Shaping a minibinder against uridine/cytidine kinase

Our target is uridine/cytidine kinase from Thalassotalea sp. PS06.

The target sequence: MIFKMENYESIDKVKFISVTGASGSGKSTFARKLCDSINSYWGIGTASVISEDEYYKCLKDLEPVQVGSYNFDNPLSIEHDKLLSDLEQLEKKLSIKINEYCFSSHSKLDTFKYIDPTKIVIVEGLFLLTNEHLKTKFSLNIFIDTPIDICLLRRIERDLKARGRDIQSISNQYRHTVRNALFEFILPTRQEADVRIDTSKSHNNIVRLLTSSILTDAFVS

The starting binder, 92 residues long: MSIKELRTKLSKEHLRAVKFAIENPDDPDLNRKAIKQSKKVLRILEKYAKKEKHKKKIKELQKILDNNDFFTEDELADIFVAIMYLIANILQ

Predicted starting complex, target first:
């Protein structure tokens, strides 16, 4: 490429980007690919990824009577106030510390993820756009619009391999909570997206296309 | 127009081209809209380019866009990345 960024100085204002979509849509993988693409053009440390998944309420913190029936497939199951506070810390150029989360036990682990401030912060999650305060932080909203049947297939494969579940358990959860959350909370936010992307098809060049827009926008402080 | 207003305008116009390209890469009508939108961005940049190398690159891209009525997704990505660098370097 003949033309590269010349004499680029620091950008003062942090840019937040949301990547949302159904469970199994490929939003996490897409967010990582987008982050890698941005960093490849502007250098390592330009962008970072935060997962809403680390902000689920811990089962240990619930009242005993609530534990057996608690629906984690609901925006109220997410510590959105904590996520918002962490994004505000990053805006102030302060590092954040996040408990890693175990979906099998629905609890926070004793291990932590540390995220240093970056100029671009990609936040991926199911319910980000359901929260009015979080919405105001995002300068670009990307919805991963992968067909629902593909999402279900991917979710089954992931949960069988990575989360220690059987097909009956996965199916029961989908029928009773996951599908309802999809139609009640997730799909309605699709209308608020600036860009909708189907990851069931090749999307390597879509990542490059978006990177060109995100980096152009990052010059506007 | 202030430099900040110009940067904001170019960012929005470029995103518009990106949206056309992403919506359906194989759709000839959307592809033509992405081309038209990219030409609009280049016309704006042409007014502000001072260095000969930037003027030359703008003319090169304009010629490519004028001589084709459809680009593959890979070709559009190359064009859009080139436009990104032009915006960054011209408006510094």
């Amino acid at each position: 490429m003949i033309f590269k960024m010349e004499n680029y100085e620091s950008i003062d204002k942090v840019k937040f980007i949301s990547v949302t979509g159904a469970s199994g849509s490929g939003k996490s993988t897409f967010a990582r690919k987008l982050c890698d693409s941005i960093n490849s053009y502007w250098g390592i440390g330009t962008a970072s990824v935060i997962s809403e998944d680390e902000y689920y309420k811990c089962l240990k913190d619930l009242e005993p009577v609530q534990v057996g029936s608690y629906n984690f497939d609901n925006p109220l199951s997410i510590e959105h106030d904590k996520l918002l506070s962490d994004l505000e810390q990053l805006e102030k150029k302060l590092s954040i510390k996040i408990n890693e989360y175990c979906f099998s036990s629905h609890s926070k682990l004793d291990t932590f993820k540390y995220i240093d401030p970056t100029k671009i912060v990609i936040v991926e999650g199911l319910f980000l756009l359901t929260n009015e305060h979080l919405k105001t932080k995002f300068s670009l909203n990307i919805f991963i619009d992968t067909p629902i049947d593909i999402c279900l297939l991917r979710r089954i494969e992931r949960d069988l391999k990575a989360r220690g579940r059987d097909i009956q358990s996965i199916s029961n959860q989908y029928r009773h909570t996951v599908r309802n959350a999809l139609f009640e909370f997730i799909l309605p936010t699709r209308q608020e997206a600036d860009v909708r992307i189907d990851t069931s098809k090749s999307h390597n060049n879509i990542v490059r296309l978006l990177t060109s827009s995100i980096l152009t926008d990052a010059f506007v402080s | 127009m202030s430099i900040k207003e110009l940067r904001t305008k170019l960012s929005k116009e470029h995103l518009r081209a990106v949206k056309f390209a992403i919506e359906n890469p194989d759709d000839p009508d959307l592809n033509r809209k992405a081309i038209k939108q990219s030409k609009k961005v280049l016309r704006i940049l042409e007014k502000y380019a001072k260095k000969e190398k930037h003027k030359k690159k703008i003319k090169e891209l304009q010629k490519i866009l004028d001589n084709n009525d459809f680009f593959t997704e890979d070709e559009l990505a190359d064009i859009f990345v080139a436009i990104m660098y032009l915006i960054a370097n011209i408006l510094q």

Every structure and outcome here is a computed prediction, untested by experiment.

We begin with S11K in the binder's first helix, where the serine hydrogen-bonds to the target's D217. Predicted affinity is far lower. The lysine reaches the backbone of the target's T216 instead, and the binder shifts, perhaps to accommodate the long side chain.

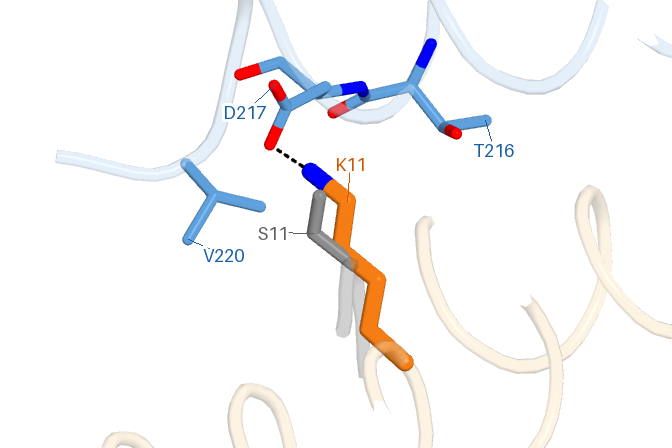
S11K near the target's T216, D217 and V220, with the old side chain gray, the new one orange and target residues blue. Throughout, dashed lines are the polar contacts of just the one model drawn; the text follows the consensus of the predictions, so the two can differ.

Further along that helix we try A21R, replacing an alanine that grazes the target's L209. Predicted binding is sharply reduced. The arginine finds no steady partner, and the binder moves, pulling its I22 off L209. A large charged group probably suits this hydrophobic spot poorly.

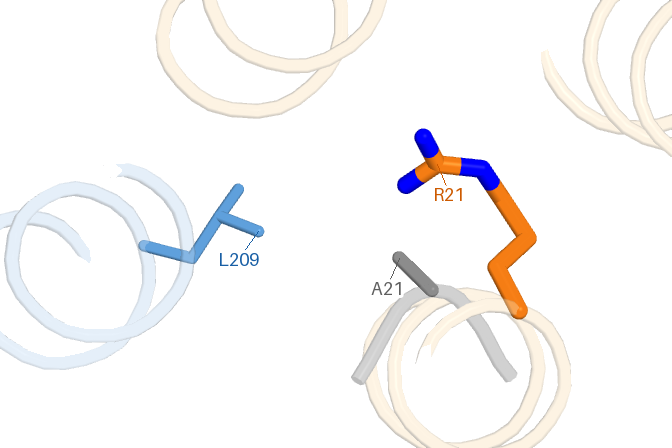
A21R beside the target's L209.

Next is S11F+H14L+N89Q. The serine bonds to the target's D217, the histidine bonds to S212 and rests on S213, and the fourth-helix asparagine bonds to the backbone of K4 and E6. Predicted binding is essentially unchanged. In a shifted pose, F11 lies on the target's A218, while L14 and Q89 make no lasting contact. New contacts may offset the lost bonds.

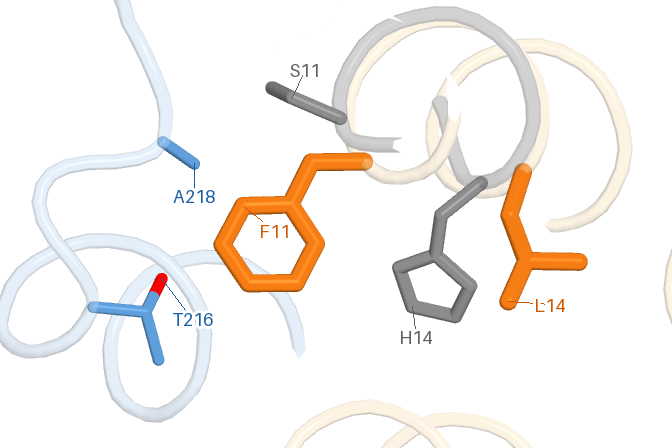
S11F and H14L with the target's T216 and A218, the old binder overlaid on the new pose.

H14E changes only the histidine facing the target's S212 and S213. Predicted affinity stays about level. The glutamate engages nothing steadily and the binder repositions, which suggests the histidine contributes little that cannot be made up elsewhere.

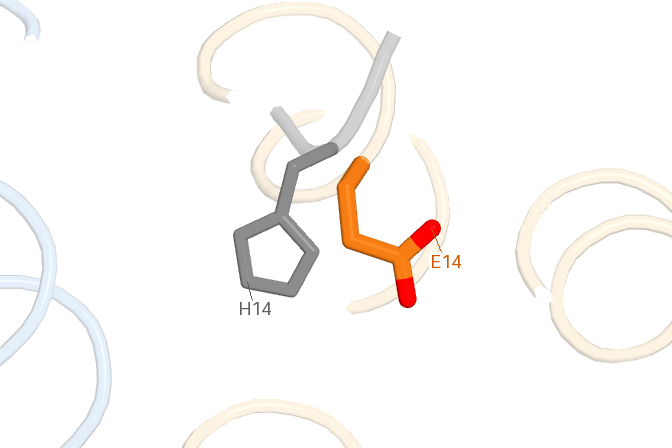
H14E, with the old binder overlaid on the new pose.

In the fourth helix, D74E lengthens an aspartate that forms a salt bridge with the target's R208. It outperforms the starting design in silico and becomes the running best. Yet the glutamate only brushes the target's N205 and R208. The binder's A21 now settles against L209, but the contacts offer no clear explanation for the gain.

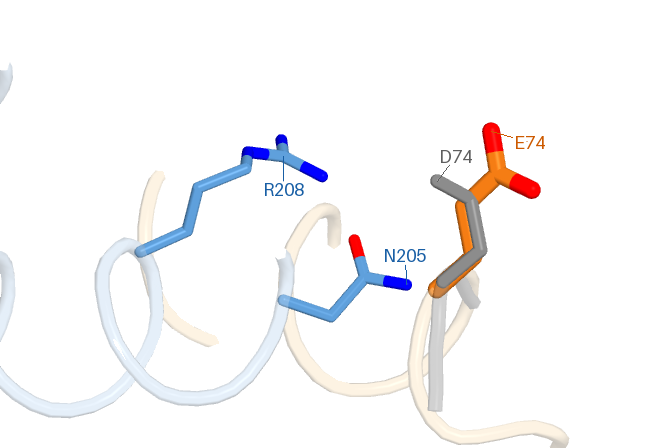
D74E with the target's N205 and R208.

Keeping E74, we try H14F+L15F+I22V. The histidine meets the target's S212 and S213, the leucine L140, and the isoleucine V195, I206, L209 and L210. Predicted affinity drops steeply. The pose changes: F14 has no stable contact, F15 lies on the target's S213 and F219, and V22 keeps its patch, adding I197. Bulk at 15 may displace the helix, though this step cannot isolate the cause.

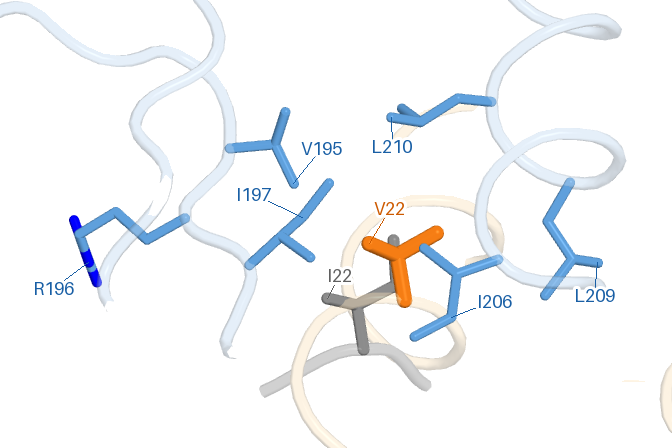
I22V among the target's V195, I197, I206, L209 and L210.

Now take R7S+H14F+A88I. The first-helix arginine leans on the target's V220, the histidine on S212 and S213, and the fourth-helix alanine on W42 and F219. Predicted affinity increases, and this becomes the running best. S7 bonds to the backbone of the target's V220, F14 covers S212, S213 and T216, and I88 touches W42, T216, F219 and V220. Fuller packing around T216 and V220 is a plausible reason, with the credit belonging to the trio.

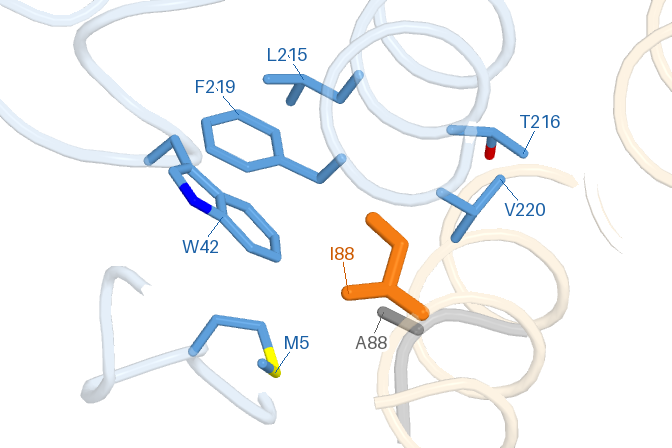
A88I with the target's W42, T216, F219 and V220.

From there we make F14K+E74I+A77V. The phenylalanine covers the target's S212, S213 and T216, the glutamate skims N205 and R208, and the fourth-helix alanine sits against R208 and L209. The design underperforms badly in silico. No reliable pose emerges, so losing the ring and crowding position 77 are only possible causes.

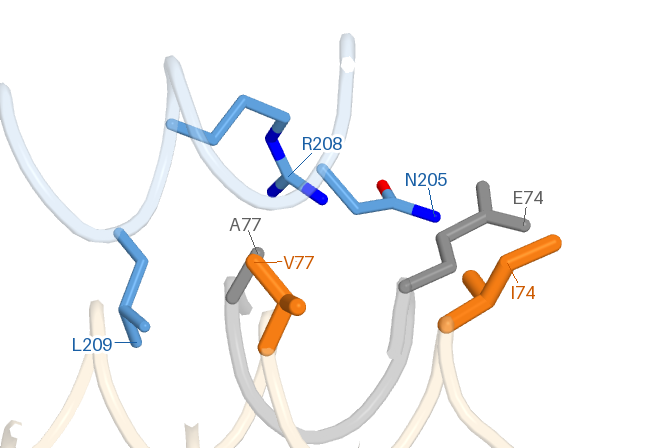
A77V and E74I by the target's N205, R208 and L209.

F14L+D78S+I87L alters the same ring and two fourth-helix residues: an aspartate paired with the target's R208, and an isoleucine on T216 and V220. Predicted affinity is much lower. S78 still hydrogen-bonds to R208, but neither leucine holds a contact, and the displaced binder loses its bonds from S7 and S11. Lost packing and lost charge pairing could both contribute.

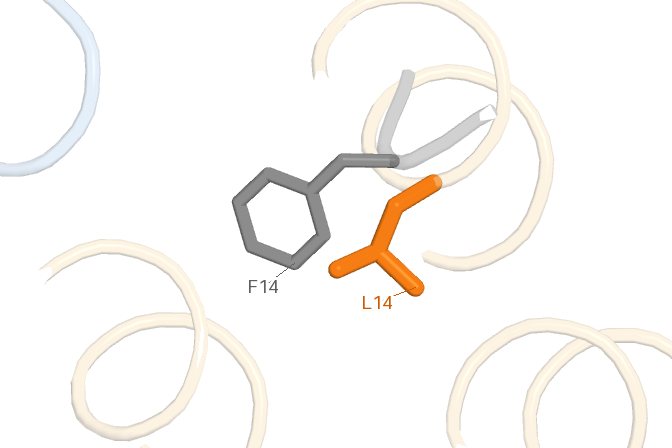
F14L, with the old binder superimposed on the new pose.

I22V on its own trims the isoleucine resting on the target's I206, L209 and L210. Predicted binding holds steady, and we keep isoleucine. Valine retains those partners and also touches V195 and I197, so either branched hydrophobe seems to fit. It was probably not the main trouble in H14F+L15F+I22V.

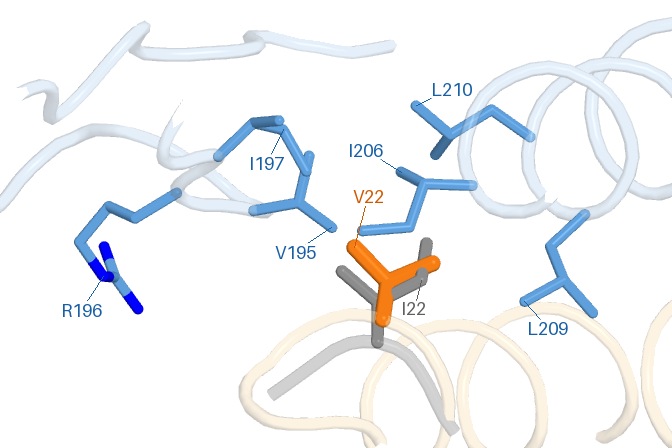
I22V with the target's V195, I197, I206, L209 and L210.

F14W enlarges the ring lying over the target's S212, S213 and T216. Predicted affinity decreases sharply. Tryptophan finds no steady contact, and the binder slides, breaking its bonds to the target's V220 and D217. This single mutation suggests that the running best depends on a close fit at 14, which a bigger ring cannot supply.

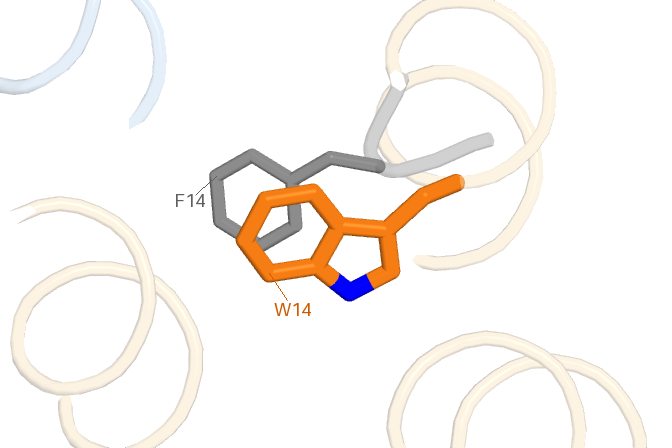
F14W, with the old binder laid over the new pose.

We turn to V18F+L76I+Q92L. The first-helix valine nestles against the target's L209, L210 and S213, the fourth-helix leucine grazes L209, and the terminal glutamine bonds to the backbone of F219. Predicted binding is greatly reduced. The binder shifts, leaving F18 just brushing L209, I76 disengaged and L92 skimming T216. The ring may be too large for the valine's space, though it is not tested alone.

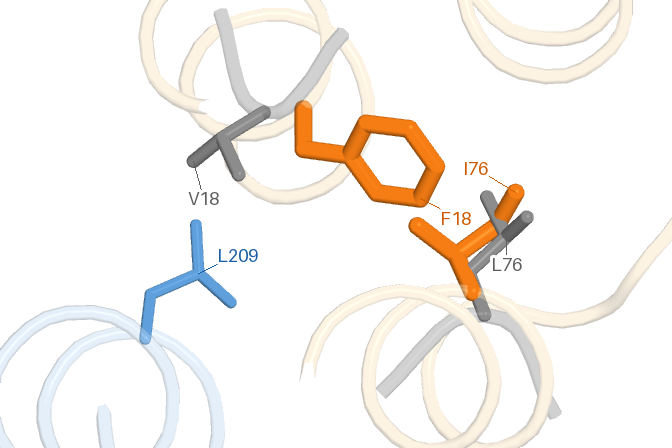
V18F and L76I with the target's L209, the old binder overlaid on the new pose.

Q92H replaces just that glutamine, bonded to the backbone of the target's F219. Predicted affinity is much the same. Histidine only lightly touches F219 and V220, so the terminal hydrogen bond looks dispensable.

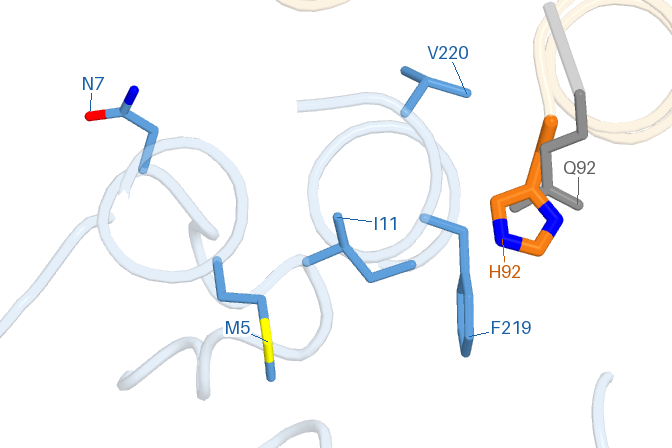
Q92H near the target's F219 and V220.

Within the fourth helix we try E73Q+E74V+Y85W. E73 rests on the target's N205, E74 skims N205 and R208, and Y85 lies against W42 while bonding to the backbone of Y41. Predicted binding is effectively unchanged. Q73 adds a contact with the target's L209, V74 stays marginal, and W85 keeps W42 without the bond. Neither acidic charge appears essential.

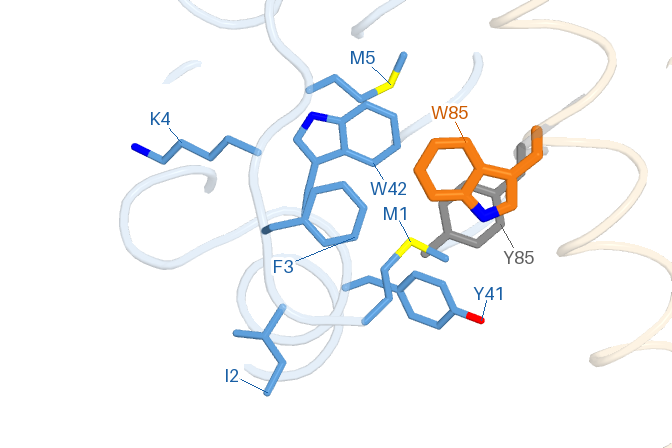
Y85W with the target's Y41, W42 and residues M1 to M5.

S11K+V18L+A21R changes three first-helix residues: the serine on the target's D217, the valine on L209, L210 and S213, and the alanine on L209. Against the running best, it heavily underperforms in silico, with no dependable pose. S11K and A21R each lowered predicted affinity alone, so we learn little about leucine at 18.

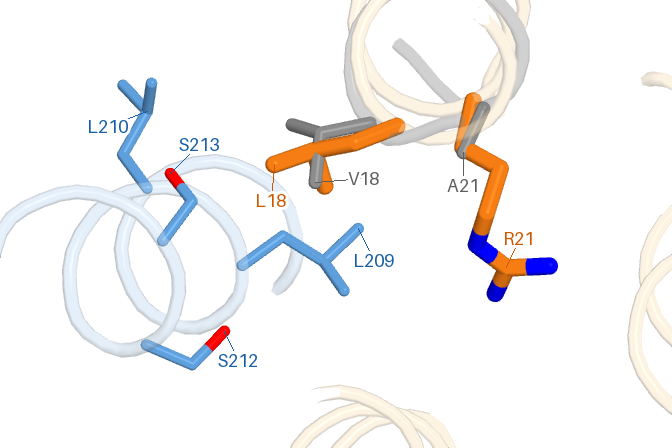
V18L and A21R with the target's L209, L210, S212 and S213.

In F14L+L76E+Q92M, we replace the ring on the target's S212, S213 and T216, the leucine at the edge of L209, and the glutamine bonded to F219. Predicted affinity falls a long way. M92 reaches the target's T216, but L14 and E76 make no steady contact and the pose moves. Losing the ring is a likely contributor, given what F14W did.

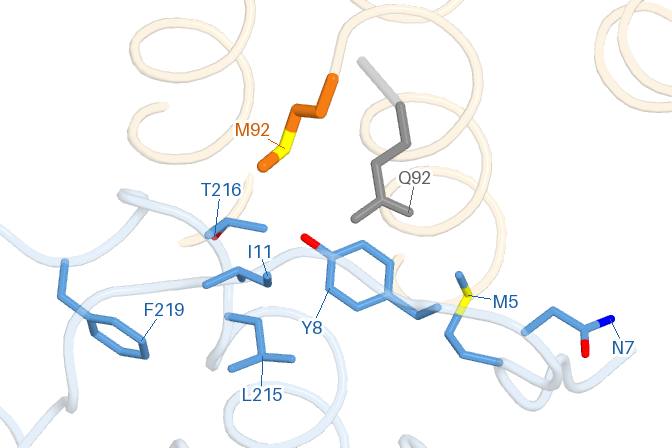
Q92M near the target's L215, T216 and F219.

N89K changes a fourth-helix asparagine that by now has no stable target partner. Predicted binding is about the same. Lysine has no partner either, and although the binder's Q92 loses its bond to the target's F219, that again seems to matter little.

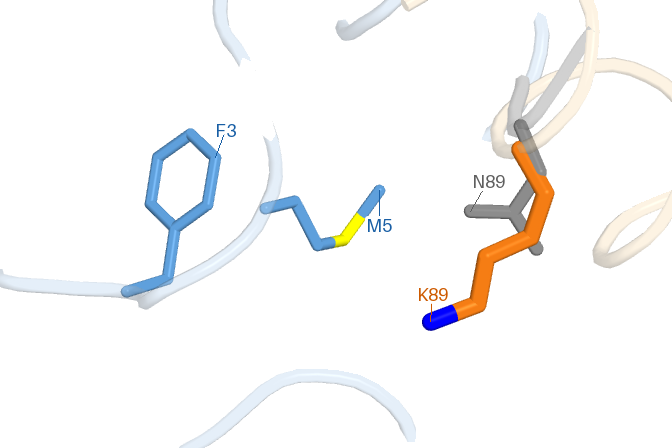
N89K near the target's F3 and M5.

With S7A+F14L+F80N, we change the serine bonded to the target's V220, the ring on S212, S213 and T216, and a fourth-helix phenylalanine on L209. Predicted affinity is far lower. In the shifted pose, A7 merely grazes the target's T216, L14 is disengaged and N80 hardly reaches L209. Three supports weaken together, so their shares are unclear.

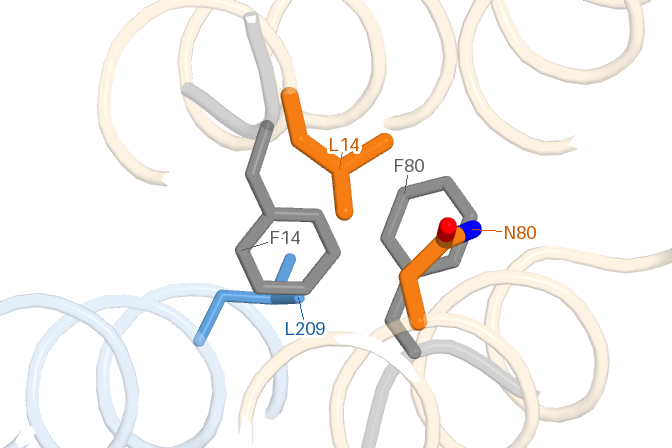
S7A+F14L+F80N at positions 14 and 80, with the target's L209 and the old binder overlaid on the new pose.

The best design overall is therefore R7S+H14F+D74E+A88I, with a confidently modelled interface and much higher predicted affinity than the start.

Its sequence: MSIKELSTKLSKEFLRAVKFAIENPDDPDLNRKAIKQSKKVLRILEKYAKKEKHKKKIKELQKILDNNDFFTEEELADIFVAIMYLIINILQ

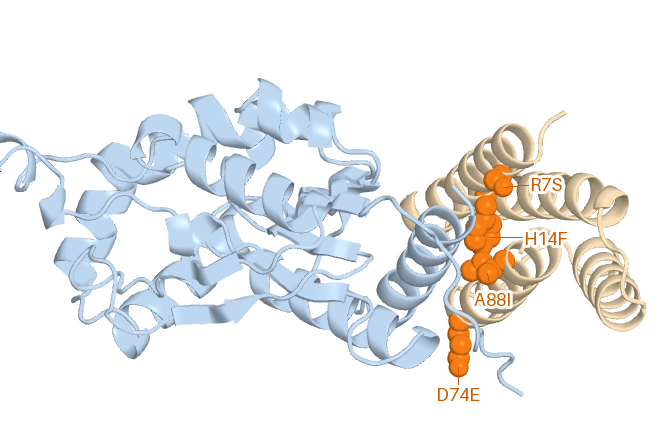
The final complex, with the target pale blue, the binder pale orange and the mutated side chains as orange spheres.

So what does this target want? The predictions favor two binder helices packed along its helix from N205 to V220. Around the target's I206, L209 and L210, they favor compact hydrophobes: valine at binder position 18, alanine at 21 and 77, and isoleucine or valine at 22, alongside F80. Toward the target's T216 and V220, they favor S7, F14 and I88 as a set, supported by I87. The binder's S11 bonds to D217, L15 meets L140, and D78 pairs with R208, though these are less well separated by the steps.

Binder positions 73, 74, 85, 89 and 92 accept some variation, although glutamate is favored over aspartate at 74. The predictions argue against lysine at 11, arginine at 21 and, less directly, large rings at 15 or 18. Above all, once F14 sits alongside S7 and I88, they favor keeping it: every design that replaces it has much lower predicted affinity.